Scientist: The starting design is a nanobody against CutA, a divalent cation tolerance protein from Nocardia.

Target sequence: MSTEVWSITTTTPTEEAAVAIADAAVAGRLAGAAWVSGPLQSSWWHLGESGHGSEWKVELRTTTALRDQLAACIKDLHPWDNPELTGTRIEWCLDEYRQWIEKSTGAPE

Starting nanobody: EVQLVESGGGVVQPGGSLRLSCVASRIIVSESIMAWYRQTPGNQRDWLATIYRKGTLDYADSVKGRFTVSRDNAKNTVYLQMNSLRPEDTALYYCRDILGDYWGQGTLVTVSS

Co-folded model of the target and the binder:
Amino acid sequence: MSTEVWSITTTTPTEEAAVAIADAAVAGRLAGAAWVSGPLQSSWWHLGESGHGSEWKVELRTTTALRDQLAACIKDLHPWDNPELTGTRIEWCLDEYRQWIEKSTGAPE
Amino acid sequence: EVQLVESGGGVVQPGGSLRLSCVASRIIVSESIMAWYRQTPGNQRDWLATIYRKGTLDYADSVKGRFTVSRDNAKNTVYLQMNSLRPEDTALYYCRDILGDYWGQGTLVTVSS
Repeated sequence: MSTEVWSITTTTPTEEAAVAIADAAVAGRLAGAAWVSGPLQSSWWHLGESGHGSEWKVELRTTTALRDQLAACIKDLHPWDNPELTGTRIEWCLDEYRQWIEKSTGAPE
Repeated sequence: EVQLVESGGGVVQPGGSLRLSCVASRIIVSESIMAWYRQTPGNQRDWLATIYRKGTLDYADSVKGRFTVSRDNAKNTVYLQMNSLRPEDTALYYCRDILGDYWGQGTLVTVSS
């Protein structure tokens, strides 16, 4: 049975928060890789008004087995109460990449 | 240097209870994400329970309802209360600081009749 790889995304109000999430997730072996990008221009609705802002994005790679733990870690570290925290199952990736994610996550052997 | 020291393991009969302790030094347990794992010979370490900085608790399905994780911030200690123990709970139990990726050396729990 092949391990499914997931892409997990969250956004933060500061670069420092994004980096903290990325580093913790990888150090804790909850994600095999993480990228921080930004600043990004954001546009959204809140309480009947449109708004704009700047945010940083964290993109992480993990497995189905660790997805929920990764999400809980992100929520715990996140400065917002209801952040974007979304996941997409990766339908296809290089087999060697999938194996590398598996080896890079979970408890050390 | 960060140190996590587990204790409280031992031999117990099925249905019994044990409380494991993890005393931390050089980190503050309430400012980190602390977790318990266990390992049987020849297998990977299995995640059991996590206590988050904000106080949220999370458990693996296999132990939900039987195990409780908690912490005492004044003693800088994390606990795992294990009730209704079964022979399959026999393992080496580890405490982990997830944010720093530090592990203790483990405490052995044996459940046998």

Numbering each chain sequentially, without an antibody scheme, how does it sit?

Colleague: Every structure and outcome here is a computed prediction, and none is a laboratory measurement. The binder's CDR2 lies along a target helix. Its Tyr52 rests on the target's Ala72 and Asp76, while its Arg53 and Lys54 hydrogen-bond around Asp76. From CDR3, Arg96 reaches the target's Gly28 and Leu99 meets its Leu77. The binder's framework touches the target's Gln69, Ala107 and Pro108. This is our template, and edits carry forward only when a design beats it.

Scientist: With Arg53Ser, Lys54Asp and Ile98Leu, is the design predicted to lose or gain affinity?

Colleague: It loses a great deal of predicted affinity, and no reliable pose emerges. Binder Arg53 forms a salt bridge with the target's Asp76, and binder Lys54 bonds to the backbone of the target's Lys75 and His78. Serine removes a positive charge and aspartate reverses another, plausibly repelling Asp76. Binder Ile98 makes only glancing contact, but the effects can't be separated.

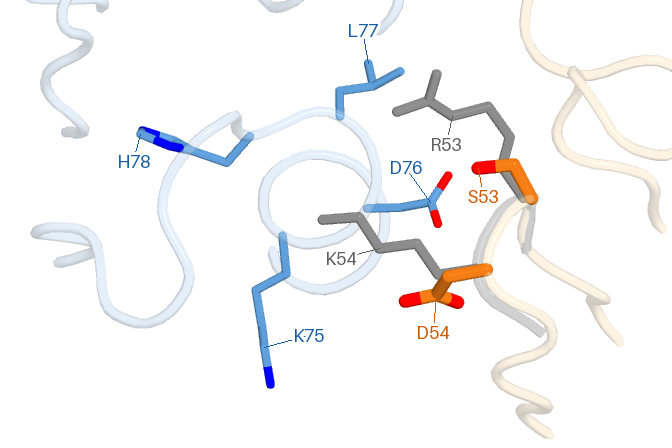
Lys54Asp and Arg53Ser overlaid on the template's pose near target Lys75, Asp76 and His78, with old side chains gray, new ones orange and target residues blue. In every panel, a dashed line is a polar contact in that particular model; only those that persist from model to model count as bonds in the text.

Scientist: Could Leu99Glu cost the binder some of its modelled grip?

Colleague: Yes, the modelled grip loosens sharply, leaving the placement uncertain. The leucine lies against the target's Leu77, and a charged glutamate probably suits that hydrophobic spot poorly.

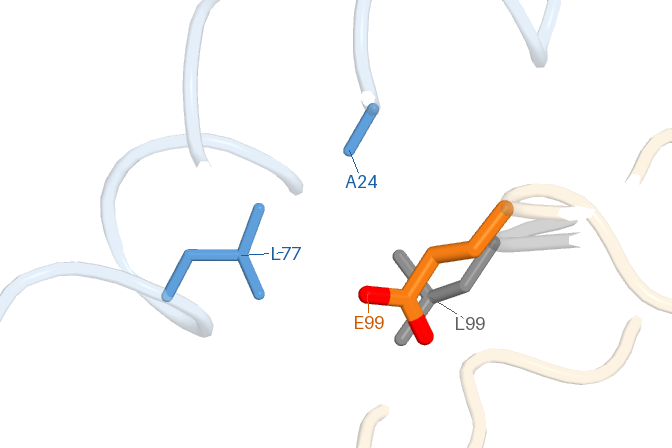
Leu99Glu beside target Ala24 and Leu77.

Scientist: Take Ile28Asp, Tyr52Phe, Thr56Leu and Asp101Asn together: a better, worse or equivalent predicted binder?

Colleague: A worse predicted binder, with no dependable pose. Of these binder residues, only Tyr52 has substantial contact, and phenylalanine keeps its ring while dropping its hydroxyl. The contacts don't identify the cause.

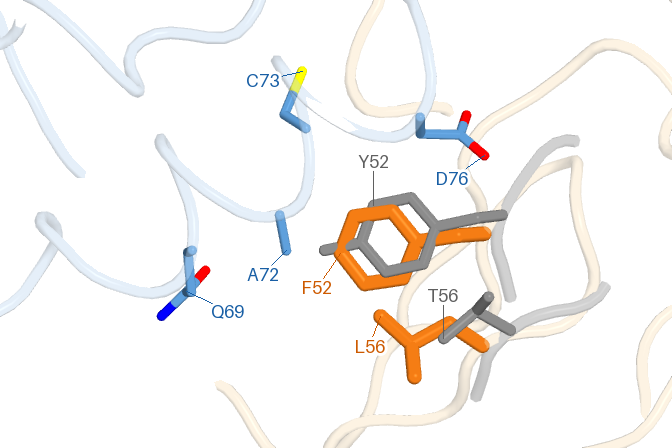
Tyr52Phe and Thr56Leu with target Gln69, Ala72, Cys73 and Asp76.

Scientist: Do Tyr52Ile, Arg53Lys and Lys54Tyr leave predicted binding increased, decreased or unchanged?

Colleague: Greatly decreased in the prediction, with no settled pose. The binder gives up its ring against the target's Ala72 and Asp76 and a lysine that bonds to the target's backbone. Keeping a positive charge at binder position 53 isn't enough to compensate.

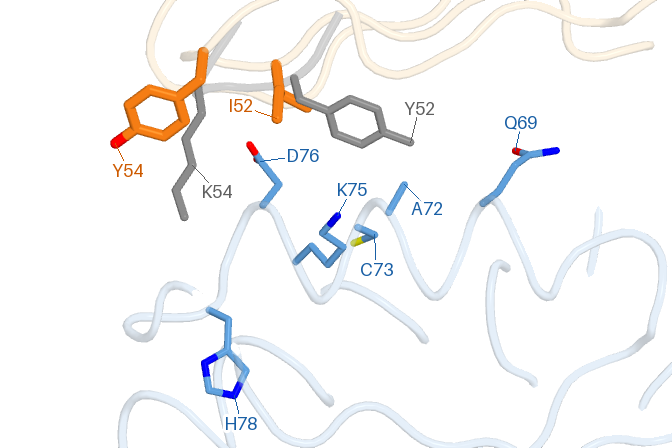
Lys54Tyr and Tyr52Ile overlaid on the template's pose near target Ala72, Lys75, Asp76 and His78.

Scientist: Do Arg53Ala, Asp58Leu and Leu99Ile give better predicted affinity than the template has?

Colleague: Yes, much better predicted affinity, so this becomes the template. Binder Leu58 nestles against the target's Asp68 and Gln69, where the aspartate had no lasting contact and may have been repelled by Asp68. Binder Ile99 meets the target's Ala24 instead of Leu77. Binder Ala53 loses the salt bridge but keeps its backbone bond to the target's Asp76.

Elsewhere, the binder's Tyr52 gains a hydrogen bond to the target's Gln69 backbone, its Ile98 settles on target Gly28, and its Ile33 leaves target Asp76. No single edit can take the credit.

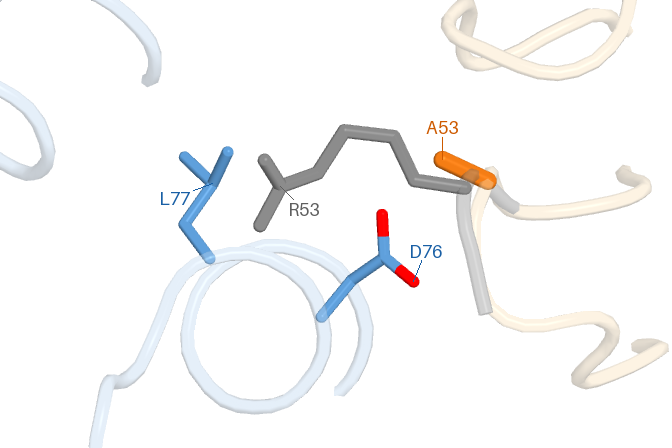
Arg53Ala beside target Asp76 and Leu77.

Scientist: Does Arg96Ser lose or gain predicted affinity?

Colleague: It gains predicted affinity and joins the template. The arginine's hydrogen bond to the target's Gly28 backbone disappears, and serine makes no consistent contact, so the contacts don't explain the gain. Perhaps a long, positive side chain is awkward near the target's Arg29.

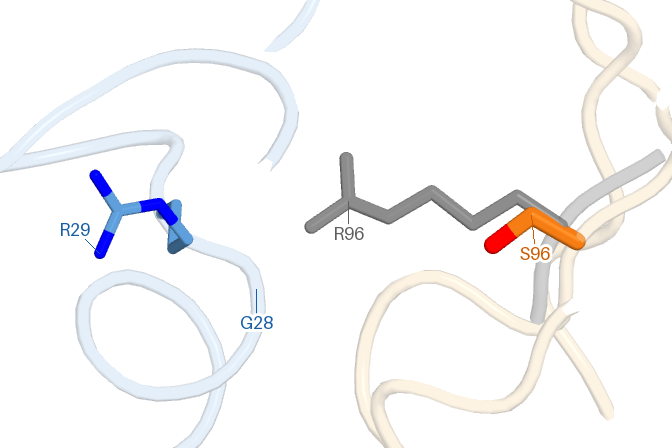
Arg96Ser beside target Gly28 and Arg29.

Scientist: Could Tyr52Thr, Ile99Arg and Asp101Asn weaken the modelled grip?

Colleague: Yes, the modelled grip is far weaker and the pose is in doubt. Binder Tyr52 now covers the target's Ala72, Cys73 and Asp76 while bonding to Gln69, a span threonine probably can't match. Arginine also brings charge to the nonpolar contact with the target's Ala24.

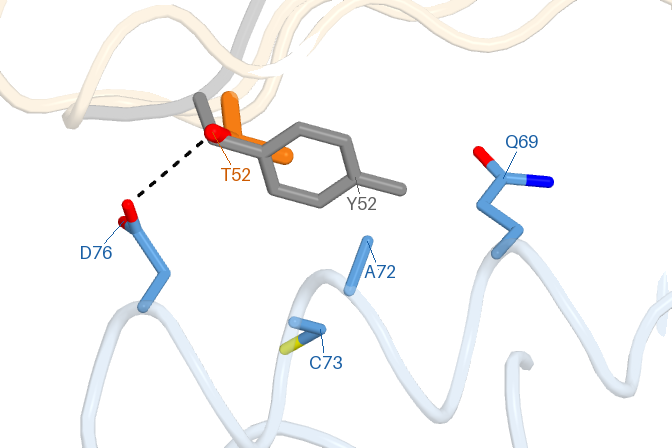
Tyr52Thr with target Gln69, Ala72, Cys73 and Asp76.

Scientist: How do Ile33Asn, Tyr52Ser, Leu58Arg and Ile98Val rate: better, worse or equivalent?

Colleague: A far worse predicted binder, which can't be placed with confidence. The binder's Ile33 touches target Cys73, and its Ile98 touches target Leu30. These residues, along with binder Tyr52 and Leu58, become smaller or more polar, which likely strips away too much hydrophobic surface.

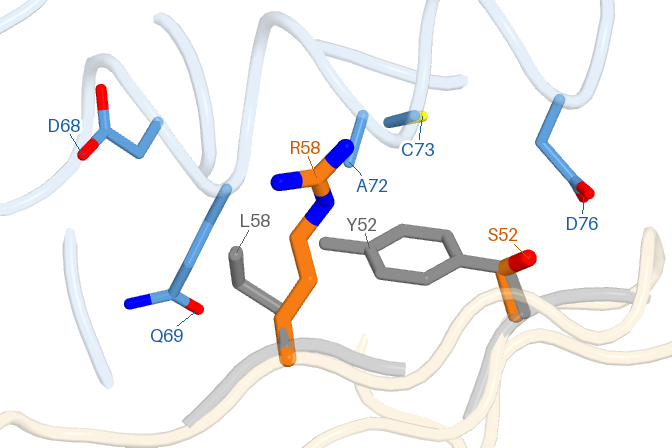
Leu58Arg and Tyr52Ser overlaid on the template's pose near target Asp68, Gln69, Ala72 and Asp76.

Scientist: Classify the predicted effect of Tyr52Val alone on binding.

Colleague: Predicted binding is heavily decreased, with no trustworthy pose, and here the responsible edit is clear. Valine is hydrophobic, but presumably too short to cover the target helix, and its side chain can't bond to the target's Gln69.

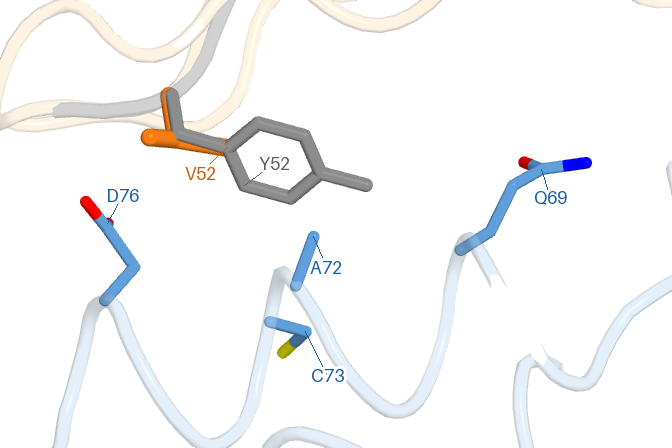
Tyr52Val overlaid on the template's pose near target Gln69, Ala72, Cys73 and Asp76.

Scientist: Do Ala53Gly, Ile99Phe and Asp101Glu improve on the template's predicted affinity?

Colleague: No, predicted affinity is much poorer, although a pose survives. Binder Gly53 keeps the backbone bond to target Asp76, and binder Phe99 spreads from target Ala24 onto Ala27 and Gly28. But binder Glu101 no longer grazes target Pro108, the binder's Ile33 leaves target Cys73, and its Arg45 and Trp103 leave target Ala107. The bulky ring may shift the binder, though glycine's flexibility could also matter.

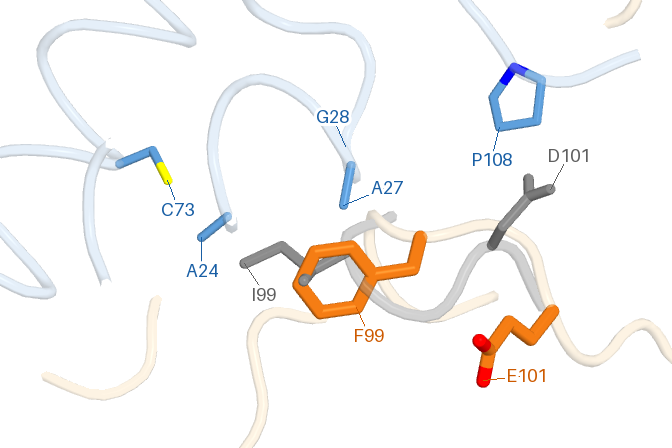
Ile99Phe and Asp101Glu with target Ala24, Ala27, Gly28 and Pro108.

Scientist: Is predicted affinity lost or gained with Tyr52Phe, Leu58Val, Ile98Thr and Asp101Tyr?

Colleague: Much of the predicted affinity is lost, and the pose is unresolved. Phenylalanine lacks a hydroxyl for the target's Gln69 backbone, valine has less reach toward its Asp68, and threonine puts polarity beside its Leu30. Any of these could contribute.

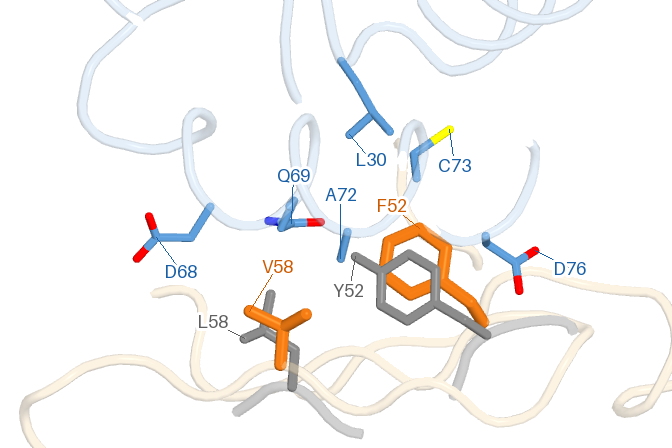
Tyr52Phe and Leu58Val with target Asp68, Gln69, Ala72 and Asp76.

Scientist: Might Gly55Ser, Ile98Tyr and Asp101Tyr cost some modelled grip?

Colleague: Yes, the modelled grip slackens greatly, without a convincing pose. Binder Gly55 and Asp101 only brush the target's Asp76 and Pro108, respectively, while binder Ile98 leans on its Leu30. Every replacement is larger, so crowding is possible, as is strain in CDR2 from losing a glycine.

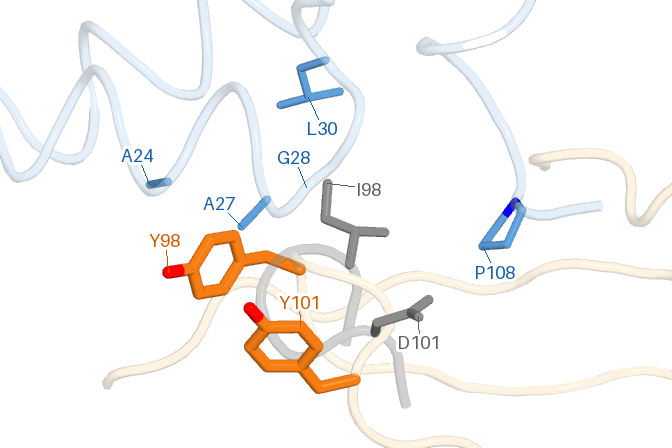
Ile98Tyr and Asp101Tyr with target Ala27, Gly28, Leu30 and Pro108.

Scientist: Evaluate Thr50Ala, Tyr52Arg, Leu58Glu and Asp101Asn: better, worse or equivalent?

Colleague: A much worse predicted binder, with no clear placement. Binder Thr50 only skims the target's Gln69. The likelier problems are exchanging the tyrosine ring for a flexible, charged chain and putting an acid back beside the target's Asp68.

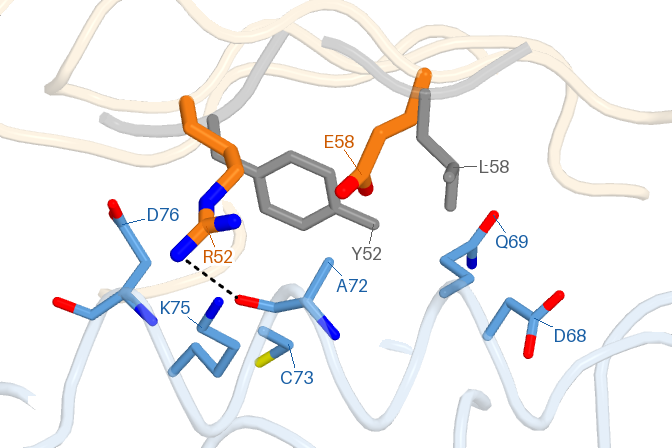
Tyr52Arg and Leu58Glu with target Asp68, Gln69, Ala72 and Asp76.

Scientist: With just Tyr52His, is predicted binding increased, decreased or unchanged?

Colleague: Predicted binding is steeply decreased, and the pose is unreliable. Histidine is aromatic and can hydrogen-bond, but it is shorter and more polar. It probably can't both cover the target's Ala72 and Cys73 and reach the Gln69 backbone.

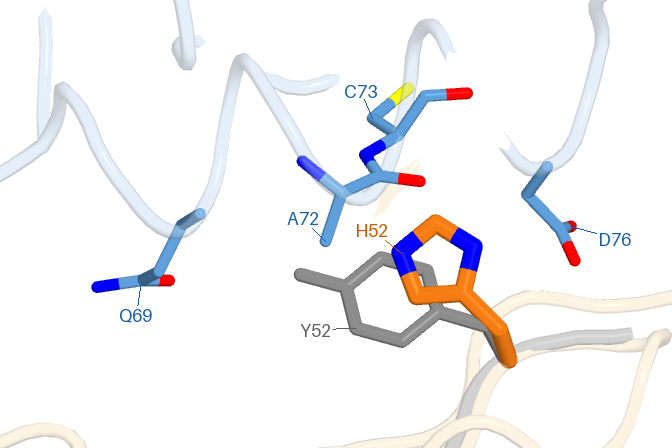
Tyr52His overlaid on the template's pose near target Gln69, Ala72, Cys73 and Asp76.

Scientist: Would Tyr52Phe, Leu58Gln and Ile99Leu give better predicted affinity than the template?

Colleague: No, far poorer predicted affinity, with no firm pose. The hydroxyl facing the target's Gln69 goes, the leucine against its Asp68 turns polar, and the side chain on its Ala24 changes shape. This suggests tyrosine's ring alone is insufficient, but the accompanying edits leave that open.

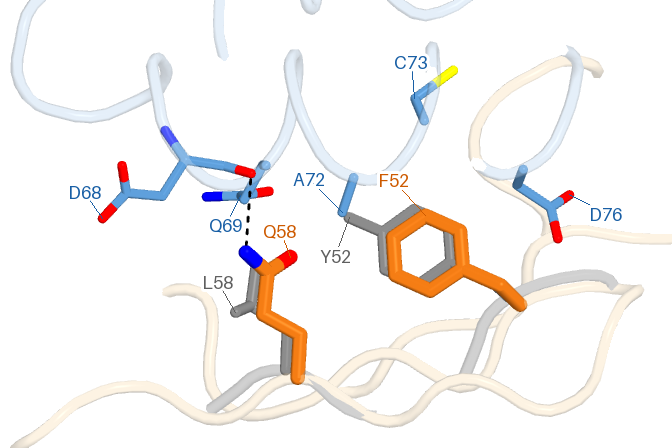
Tyr52Phe and Leu58Gln with target Asp68, Gln69, Ala72 and Asp76.

Scientist: Do Ser32Asn, Thr50Asn, Ala53Arg and Asp101Asn lose or gain predicted affinity?

Colleague: They gain predicted affinity and make the new template. Binder Arg53 restores the salt bridge to the target's Asp76, a bond to its backbone and contact with Leu77. The binder's Asn50 and Trp47 now hydrogen-bond to target Gln69, and its Lys54 gains a bond to the target's Lys75 backbone, though its Arg45 leaves target Ala107. Binder Asn32 has no persistent contact, and binder Asn101 still only grazes target Pro108. The added polar pairings plausibly explain the gain, but none is isolated.

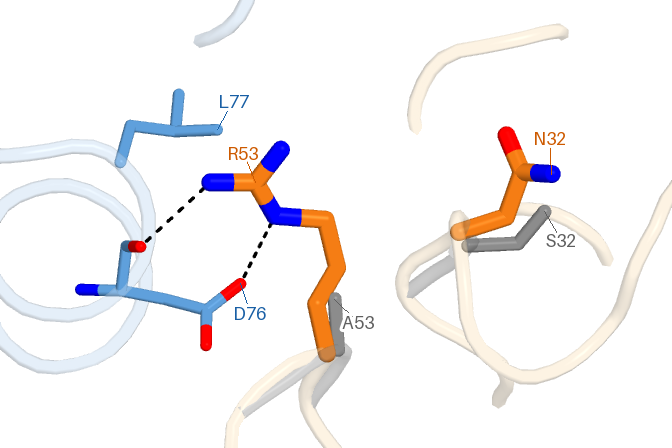
Ala53Arg and Ser32Asn with target Asp76 and Leu77.

Scientist: Could Lys54Arg, Leu58Pro, Ile98Thr and Ile99Leu loosen the modelled grip?

Colleague: Yes, the modelled grip loosens severely, and no credible pose remains. Arginine keeps the charge but may not fit lysine's bonds to the target's Lys75, Asp76 and His78 backbone. Proline could distort the binder's strand, and the CDR3 edits alter the surface against the target's Ala24, Gly28 and Leu30.

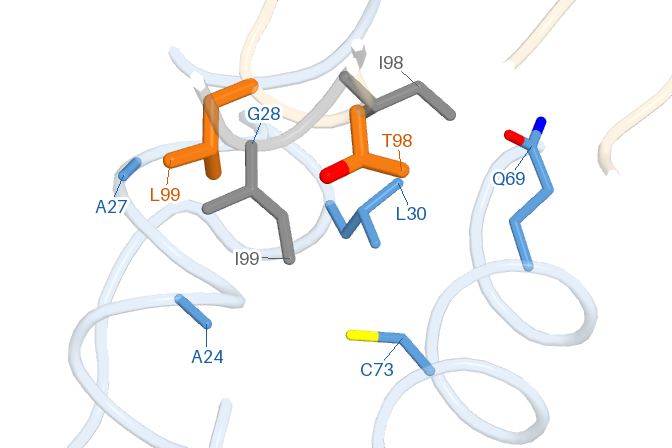
Ile99Leu and Ile98Thr overlaid on the template's pose near target Ala24, Gly28 and Leu30.

Scientist: Judge Ile33Met, Tyr52Met, Leu58Met and Ile98Met: better, worse or equivalent?

Colleague: A far worse predicted binder, though it holds a pose. Binder Met33 additionally reaches target Asp76 and Leu77, and binder Met58 reaches target Ala72, while binder Met98 loses target Gly28. Binder Met52 still covers the helix, but the hydrogen bonds to target Gln69 from binder positions 47, 50 and 52 all vanish. Broader nonpolar contact apparently can't replace them.

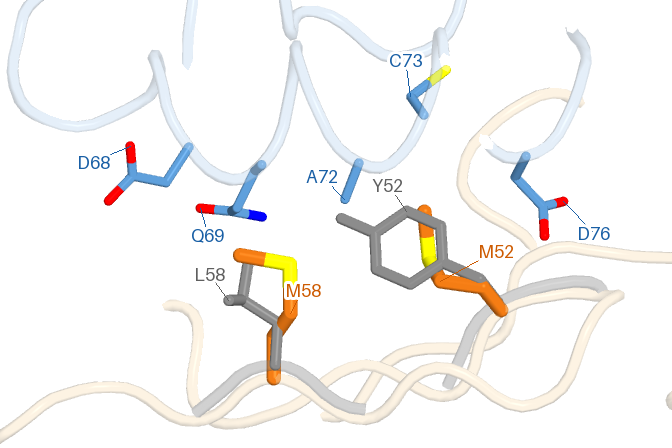
Tyr52Met and Leu58Met with target Asp68, Gln69, Ala72 and Asp76.

Scientist: Which design comes out best overall?

Colleague: The one carrying Ser32Asn, Thr50Asn, Asp58Leu, Arg96Ser, Leu99Ile and Asp101Asn, with the binder's original Arg53 restored. It is predicted to bind far better than the start, with a confidently modelled interface.

Final sequence: EVQLVESGGGVVQPGGSLRLSCVASRIIVSENIMAWYRQTPGNQRDWLANIYRKGTLLYADSVKGRFTVSRDNAKNTVYLQMNSLRPEDTALYYCSDIIGNYWGQGTLVTVSS

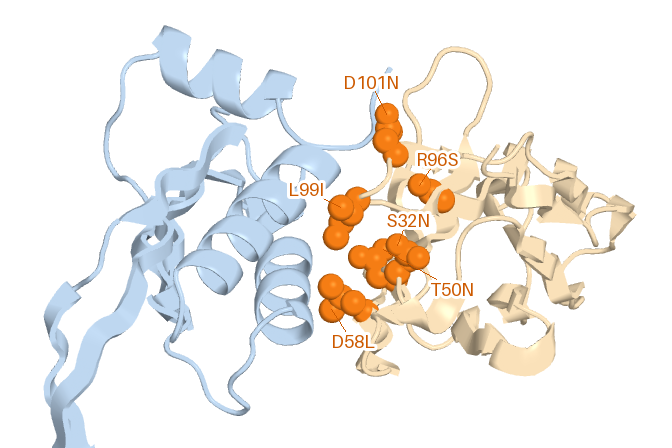
The whole final complex, with the target pale blue, the binder pale orange and side chains that differ from the start as orange spheres.

Scientist: So what does this target want from a binder?

Colleague: The predictions favor tyrosine at binder position 52, lying along the target helix and bonding to the Gln69 backbone. The binder's Trp47 and Asn50 add hydrogen bonds to that same glutamine. Around the target's Asp76, they favor binder Lys54 and Arg53, although alanine at 53 is tolerated.

They also favor medium-sized hydrophobic side chains: binder Leu58 against target Asp68 and Gln69, binder Ile33 against target Cys73, and binder Ile98 and Ile99 against target Gly28, Leu30 and Ala24. The binder's Tyr37 and Trp103 supply aromatic surface for the target's tail at Ala107.

On the binder, the clearest things to avoid, each seen alone, are valine or histidine at 52, glutamate at 99, and arginine in place of serine at 96. Combined edits also argue, less firmly, against acids at 54 or 58, bulky rings at 98 or 99, and trading the hydrogen bonds to the target's Gln69 for extra nonpolar contact.